# Changing a nanobody's interface with Tai4

The target is Tai4 from Burkholderiales, an immunity protein that counters an amidase toxin of the type VI secretion system.

Target sequence: MTPNLSTPRGPRTCPAWAARLLLPLAGLAGVPAQANDFPTLERVLYVQECMREHPGSNFEMVSKCACAQEAIASEMRFEDYSAIHALFNANTIGGERGAYIRDNESLQVQIRRYREVQTRAKRACFVIR

Starting nanobody: QVQLVESGGGLVQAGGSLKVSCAASGRTSRPIITAWFRQAPGKEREFVSGIVVFNVPYYADSVKGRFTISRDNTKNTVSLQMDSLKPEDTAVYYCAAVRRIPEYLSRPEDYDYWGQGTQVTVSS

Here is the predicted structure of the unmutated complex.
Amino acid sequence: MTPNLSTPRGPRTCPAWAARLLLPLAGLAGVPAQANDFPTLERVLYVQECMREHPGSNFEMVSKCACAQEAIASEMRFEDYSAIHALFNANTIGGERGAYIRDNESLQVQIRRYREVQTRAKRACFVIR
Amino acid sequence: QVQLVESGGGLVQAGGSLKVSCAASGRTSRPIITAWFRQAPGKEREFVSGIVVFNVPYYADSVKGRFTISRDNTKNTVSLQMDSLKPEDTAVYYCAAVRRIPEYLSRPEDYDYWGQGTQVTVSS
């Protein structure tokens, strides 16, 4: 990851003094891990779950599922992801266990939004078509 | 481990108002559910109100319309505003929390972390 921030575009011609103002910010090597606040274990668990759901060659799918994890983390803080992931899993369980979740429209809106973020991330990373 | 500390209990006349608060400390992750239970003398602990992630509130039927649960994430505090109090609201109020989705929202056995309780007494 990491691409980064592109350098700002200056005027088409730069005087010599302006060239010093356009020096690359060598200290901005890549986006800091702060953009992805998932703990290491949780990143690994995401990739493993993603690979179980989307079988393929090992190297290819590790790369694609890691890409998807980064895309998810760019849209959600880990705390919010952890909560909605738990709600999403509980929503798929029938009976009394999930009833207070299934019957609440505010939570269902959040679960649908989570599903959309997952699909967008996986599509952007070629995990799914 | 999450540590929960309740505050704000006391004595109030029927029809009055009281606010109890639950401050959480310890681990950095926020509980998925924070709930209030209460226990009157000679009775079992019963669910009063809970707040699920994304600030979604739940209330027992006996308190709907009178009690309001809210969360302040900057103070890591969950509060229960209790209005139109009745003598039957007299109980020890407990804050409880869980970091997973419990099988039943209202079942005390599904909550992992508990405060010490705060007494609320509503006089006639």

The site is mostly helical. Target residues A83, I84, A86, L87, A90, Y100 and L107 offer nonpolar surface, while E79, D80, E96 and R97 supply charges. Both chains are numbered sequentially, without an antibody scheme. Every structure and binding outcome here is computed, and nothing is measured.

Each mutant is made from and compared with the working design, the best so far, which is initially the starting nanobody.

1. Would the P102Y and Y104R mutant outcompete the working design? Result: No, it is predicted to lose by a wide margin. In the binder's CDR3 loop, P102 rests against target Y100 and hydrogen-bonds to it through the backbone, while Y104 meets target E96. The mutant cannot be placed reliably, and neither change can be blamed alone.

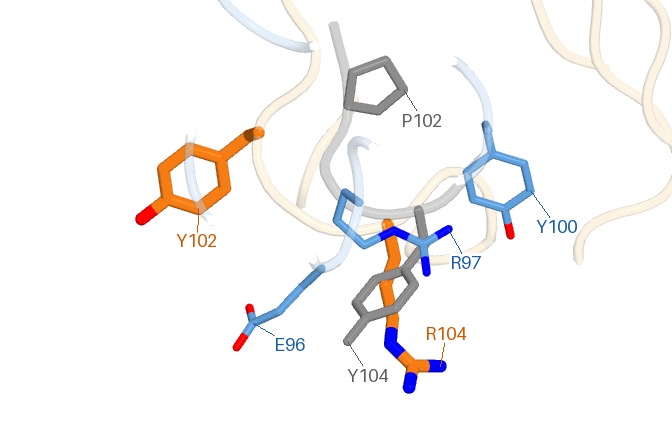
P102Y and Y104R near target E96, R97 and Y100, with old side chains gray, new ones orange and target residues blue. In every panel, a dashed line is a polar contact in that particular model; the discussion ignores those that don't recur across predictions.

2. Does F54H bring about stronger binding? Result: No, predicted binding weakens sharply. Binder F54, in CDR2, lies against target I84, L87 and Q110, and with histidine no dependable binding mode emerges. A smaller, more polar ring probably suits this largely greasy patch poorly.

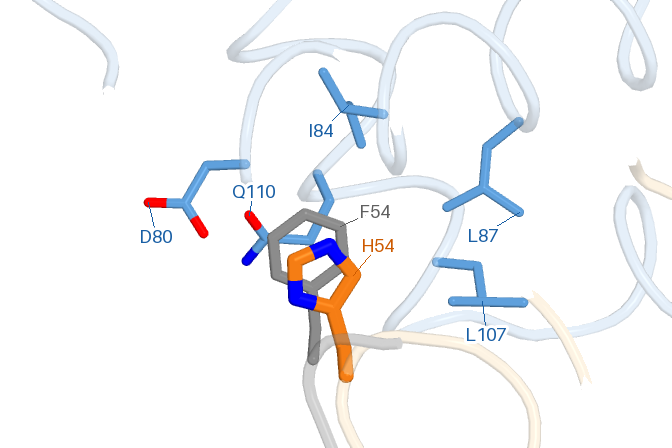
F54H beside target I84, L87 and Q110.

3. Is I32T positive, negative or null for affinity? Result: Strongly negative, by prediction. Binder I32, in CDR1, only grazes target A86, yet the threonine mutant has no reliable placement. So slight a contact does not explain the loss.

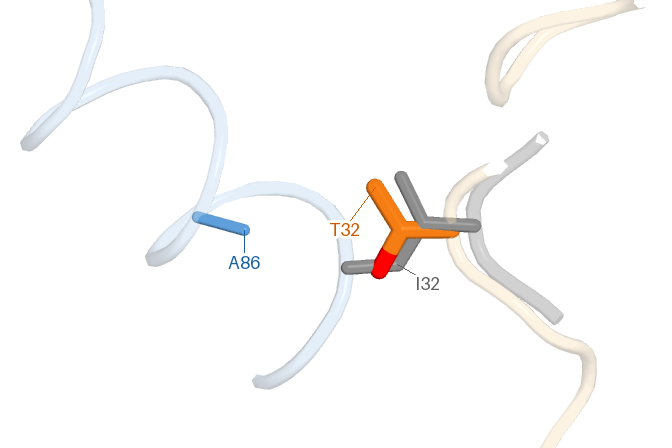
I32T beside target A86.

4. Is binding impaired by V56I with E103R? Result: Yes, modelled binding is severely impaired. Binder V56, in CDR2, touches target L107, and E103, in CDR3, forms a salt bridge with target R97. The mutant's position is uncertain. Facing one arginine with another could cause repulsion, although the bulkier isoleucine may also contribute.

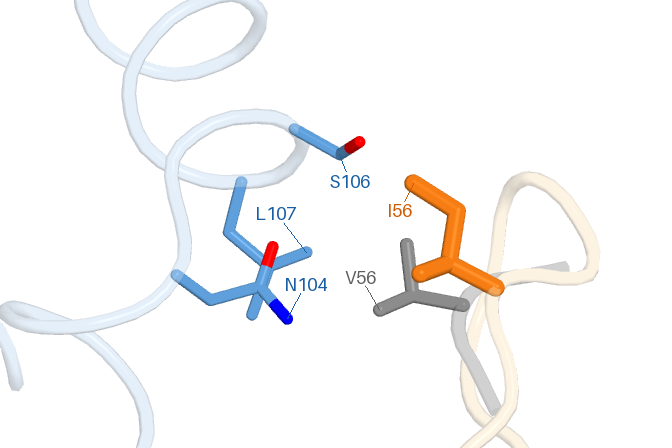
V56I overlaid on the earlier pose, near target N104, S106 and L107.

5. Would L105I make a stronger or weaker binder? Result: Stronger, as predicted binding goes, and L105I enters the working design. Both side chains at this CDR3 position lean on target Y100. Elsewhere, binder R30 gains a backbone hydrogen bond to target E79, and binder I32 and V56 reach target A83 and S106 respectively, while binder V53 leaves target L87. Branching nearer the backbone may subtly reseat the loops.

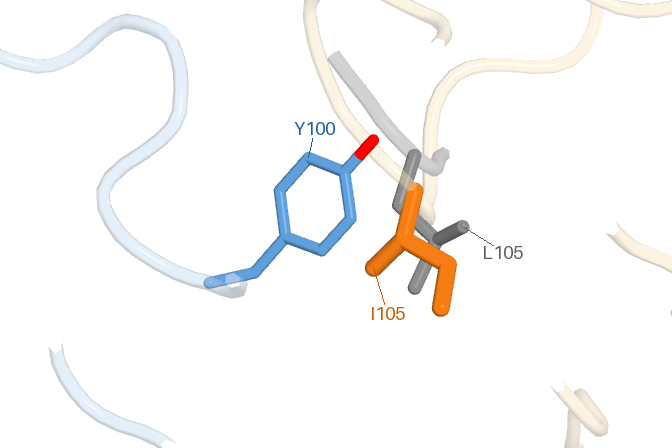
L105I beside target Y100.

6. What should P57L do to target engagement? Result: Weaker engagement is expected. Binder P57, in CDR2, brushes target N104, whereas leucine finds no lasting partner. Binder V52 loses target L107 and binder V56 loses target S106, though the I101 residues of the two chains meet. Proline's rigidity may hold its neighbors in place.

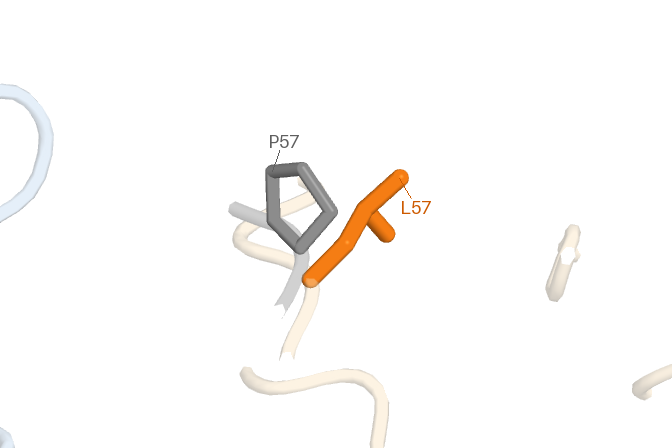
P57L, with no target residue near enough to draw.

7. Would the S29D and P102G mutant outcompete the working design? Result: No, it is predicted to lose. In CDR1, binder S29 skims target E79, but aspartate makes no persistent contact. Glycine keeps the backbone hydrogen bond to target Y100 but gives up proline's packing there. Charge repulsion or a looser CDR3 could be responsible.

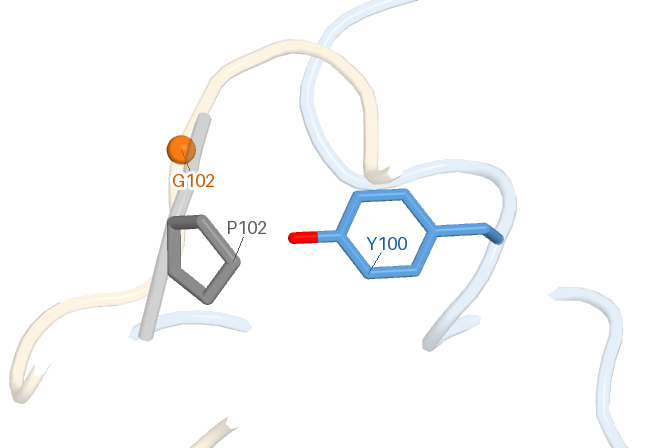
P102G beside target Y100.

8. Do I33T and Y58L bring about stronger binding? Result: No, computed binding weakens greatly. Binder Y58, in CDR2, nestles against target Y100 and N104, hydrogen-bonding to N104 and to the backbone of Y100. Leucine retains only the packing with Y100, and threonine in CDR1 loses I33's faint touch on that same residue. The binder shifts, and its R30 lets go of target E79 and D80. The missing tyrosine hydroxyl is a plausible cause, but the changes are not separated.

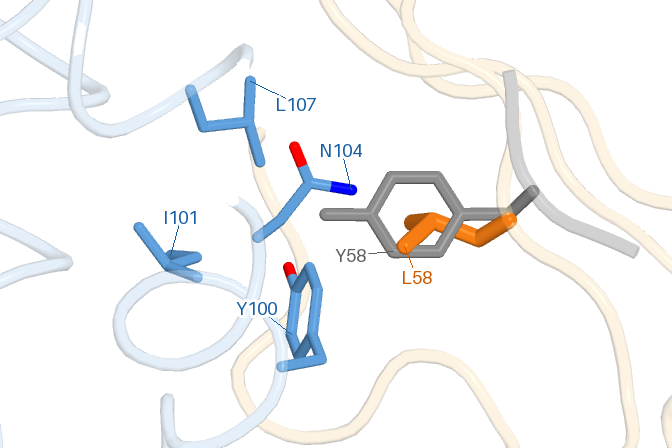
Y58L near target Y100 and N104.

9. Are V52W and F54N together positive, negative or null for affinity? Result: The prediction is heavily negative. In CDR2, binder V52 contacts target L107, and binder F54 covers target I84, L87 and Q110. No trustworthy complex emerges for the mutant. Tryptophan may crowd the interface, asparagine may leave nonpolar surface uncovered, or both.

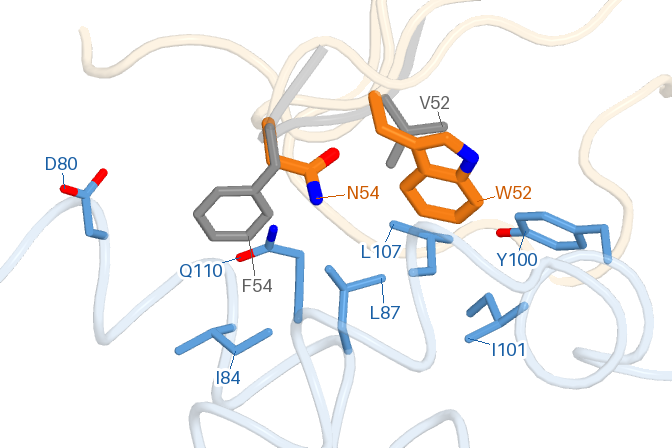
V52W and F54N overlaid on the earlier pose, near target I84, L87, L107 and Q110.

10. Is binding impaired by V56I with Y58E? Result: Yes, predicted binding suffers badly. Binder V56 sits against target S106 and L107, and binder Y58 bonds to target Y100 and N104. The mutant has no dependable placement. Glutamate puts a charge where a ring used to fit, which may be costly, though V56I is not tested alone.

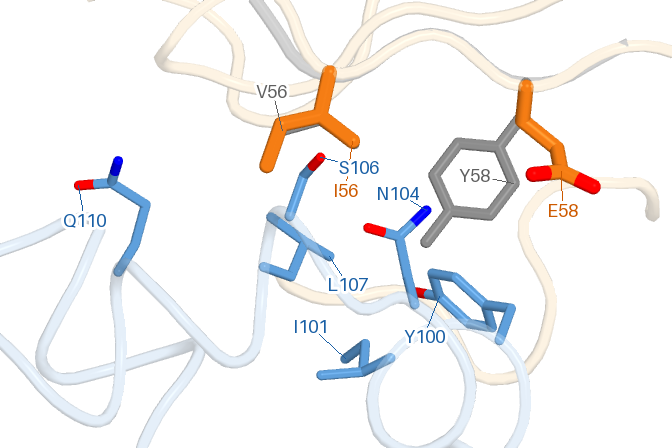
V56I and Y58E overlaid on the earlier pose, near target Y100, N104, S106 and L107.

11. Would R30M make a stronger or weaker binder? Result: Weaker, according to the prediction. Binder R30, in CDR1, makes a backbone hydrogen bond to target E79 and a salt bridge with D80. Methionine merely rests against E79. Nonpolar contacts gained elsewhere, including binder V53 with target L87, apparently cannot replace a positive charge at this acidic spot.

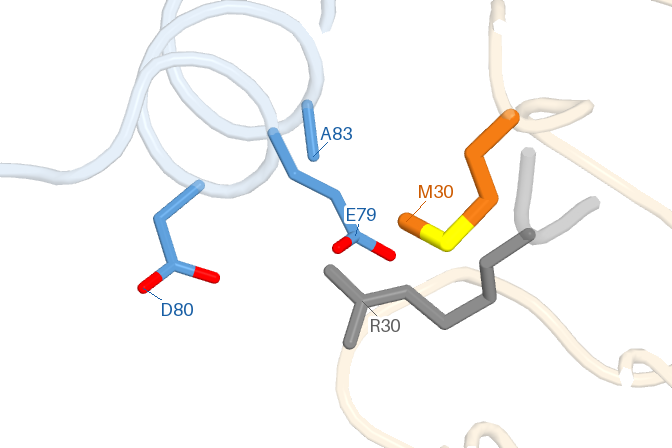
R30M near target E79, D80 and A83.

12. What should Y58H do to target engagement? Result: Much weaker engagement is expected. Tyrosine's hydrogen bonds to target Y100 and N104 give way to a complex too uncertain to interpret. Histidine is also aromatic and polar, but it is probably too short to reach the same partners.

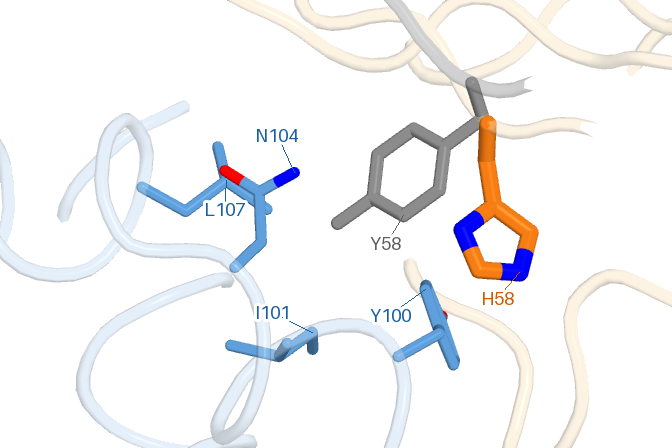
Y58H near target Y100 and N104.

13. Would the P102Y mutant outcompete the working design? Result: No, it is predicted to fall far behind. The backbone hydrogen bond to target Y100 survives, but proline's snug contact does not. The binder shifts, and its R30 trades bonds to target E79 and D80 for contact with A83. Like glycine, tyrosine fails to pack here, suggesting that proline's compact ring matters.

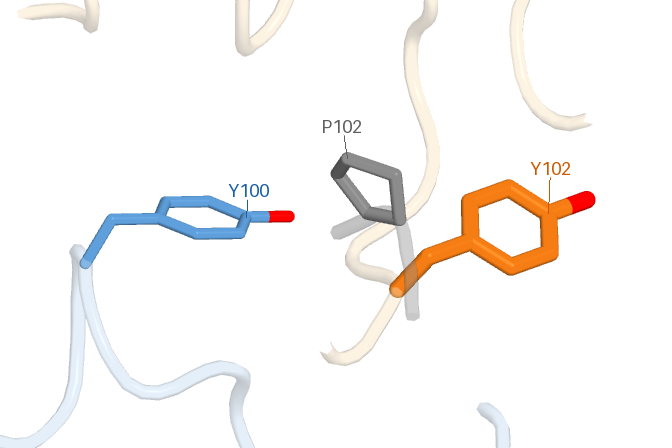
P102Y beside target Y100, with the earlier binder overlaid on the mutant's pose.

14. Does Y58V bring about stronger binding? Result: No, modelled binding weakens. Valine scarcely reaches target N104 and makes none of tyrosine's hydrogen bonds, while binder F54 loses target L87. Tyrosine's length and hydroxyl again seem important, though the contacts do not explain why valine costs less than histidine.

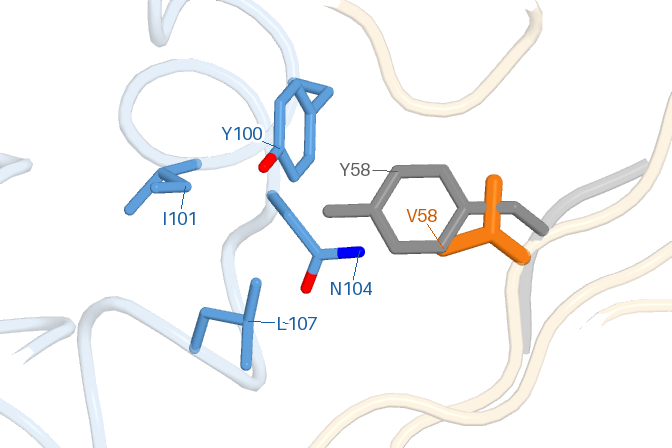
Y58V near target Y100 and N104.

15. Are I101V and E103D together positive, negative or null for affinity? Result: Positive, by prediction, and both join the working design. In CDR3, valine keeps isoleucine's contacts with target A86, L87 and A90. Aspartate preserves the salt bridge with target R97 and adds a backbone-to-backbone hydrogen bond with G98, although binder F54 loses target L87. Shorter side chains may let the loop settle closer, but neither change can take sole credit.

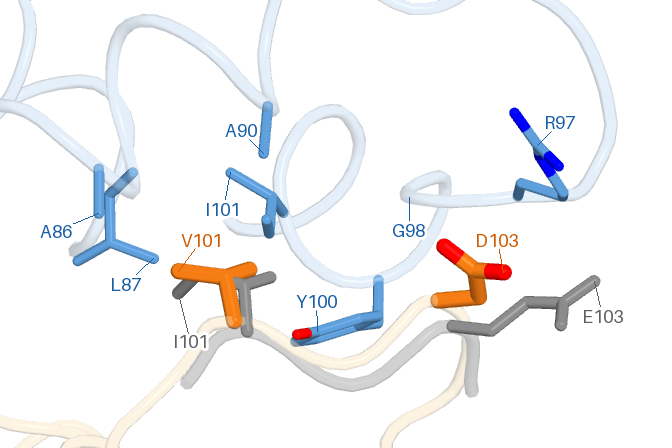
I101V and E103D near target A86, L87, A90, R97 and G98.

The best design overall carries I101V, E103D and L105I. It is predicted to bind far better than the starting nanobody, with a confidently modelled interface.

Final sequence: QVQLVESGGGLVQAGGSLKVSCAASGRTSRPIITAWFRQAPGKEREFVSGIVVFNVPYYADSVKGRFTISRDNTKNTVSLQMDSLKPEDTAVYYCAAVRRVPDYISRPEDYDYWGQGTQVTVSS

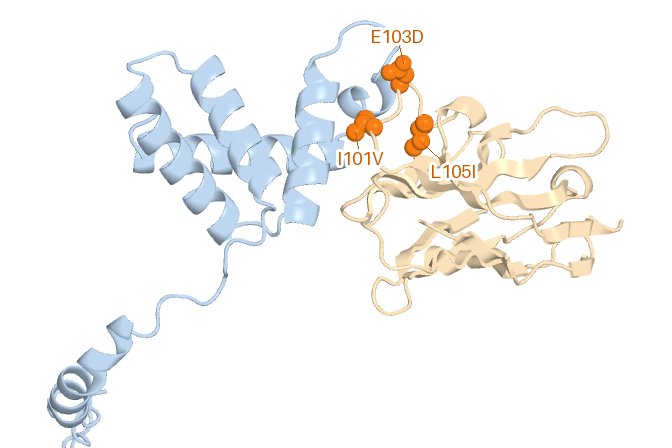
The whole final complex, with the target pale blue, the binder pale orange and the I101V, E103D and L105I side chains as orange spheres.

What does Tai4 want from a binder? The predictions favor surrounding target Y100 with a hydrogen-bonding tyrosine at binder position 58, proline at 102 and isoleucine at 105. Along the helices they favor nonpolar side chains: phenylalanine at binder position 54 and compact valines at 52, 56 and 101. Charges should be complementary, with binder R30 facing target E79 and D80, and binder D103 facing target R97.

The predictions argue against replacing binder Y58 or P102, making F54 polar or removing R30's charge, and probably against a positive charge at 103. Binder I32 and P57 are also best kept, despite their modest contacts. The favored changes are small ones in CDR3 that preserve a side chain's chemistry while adjusting its length or branching.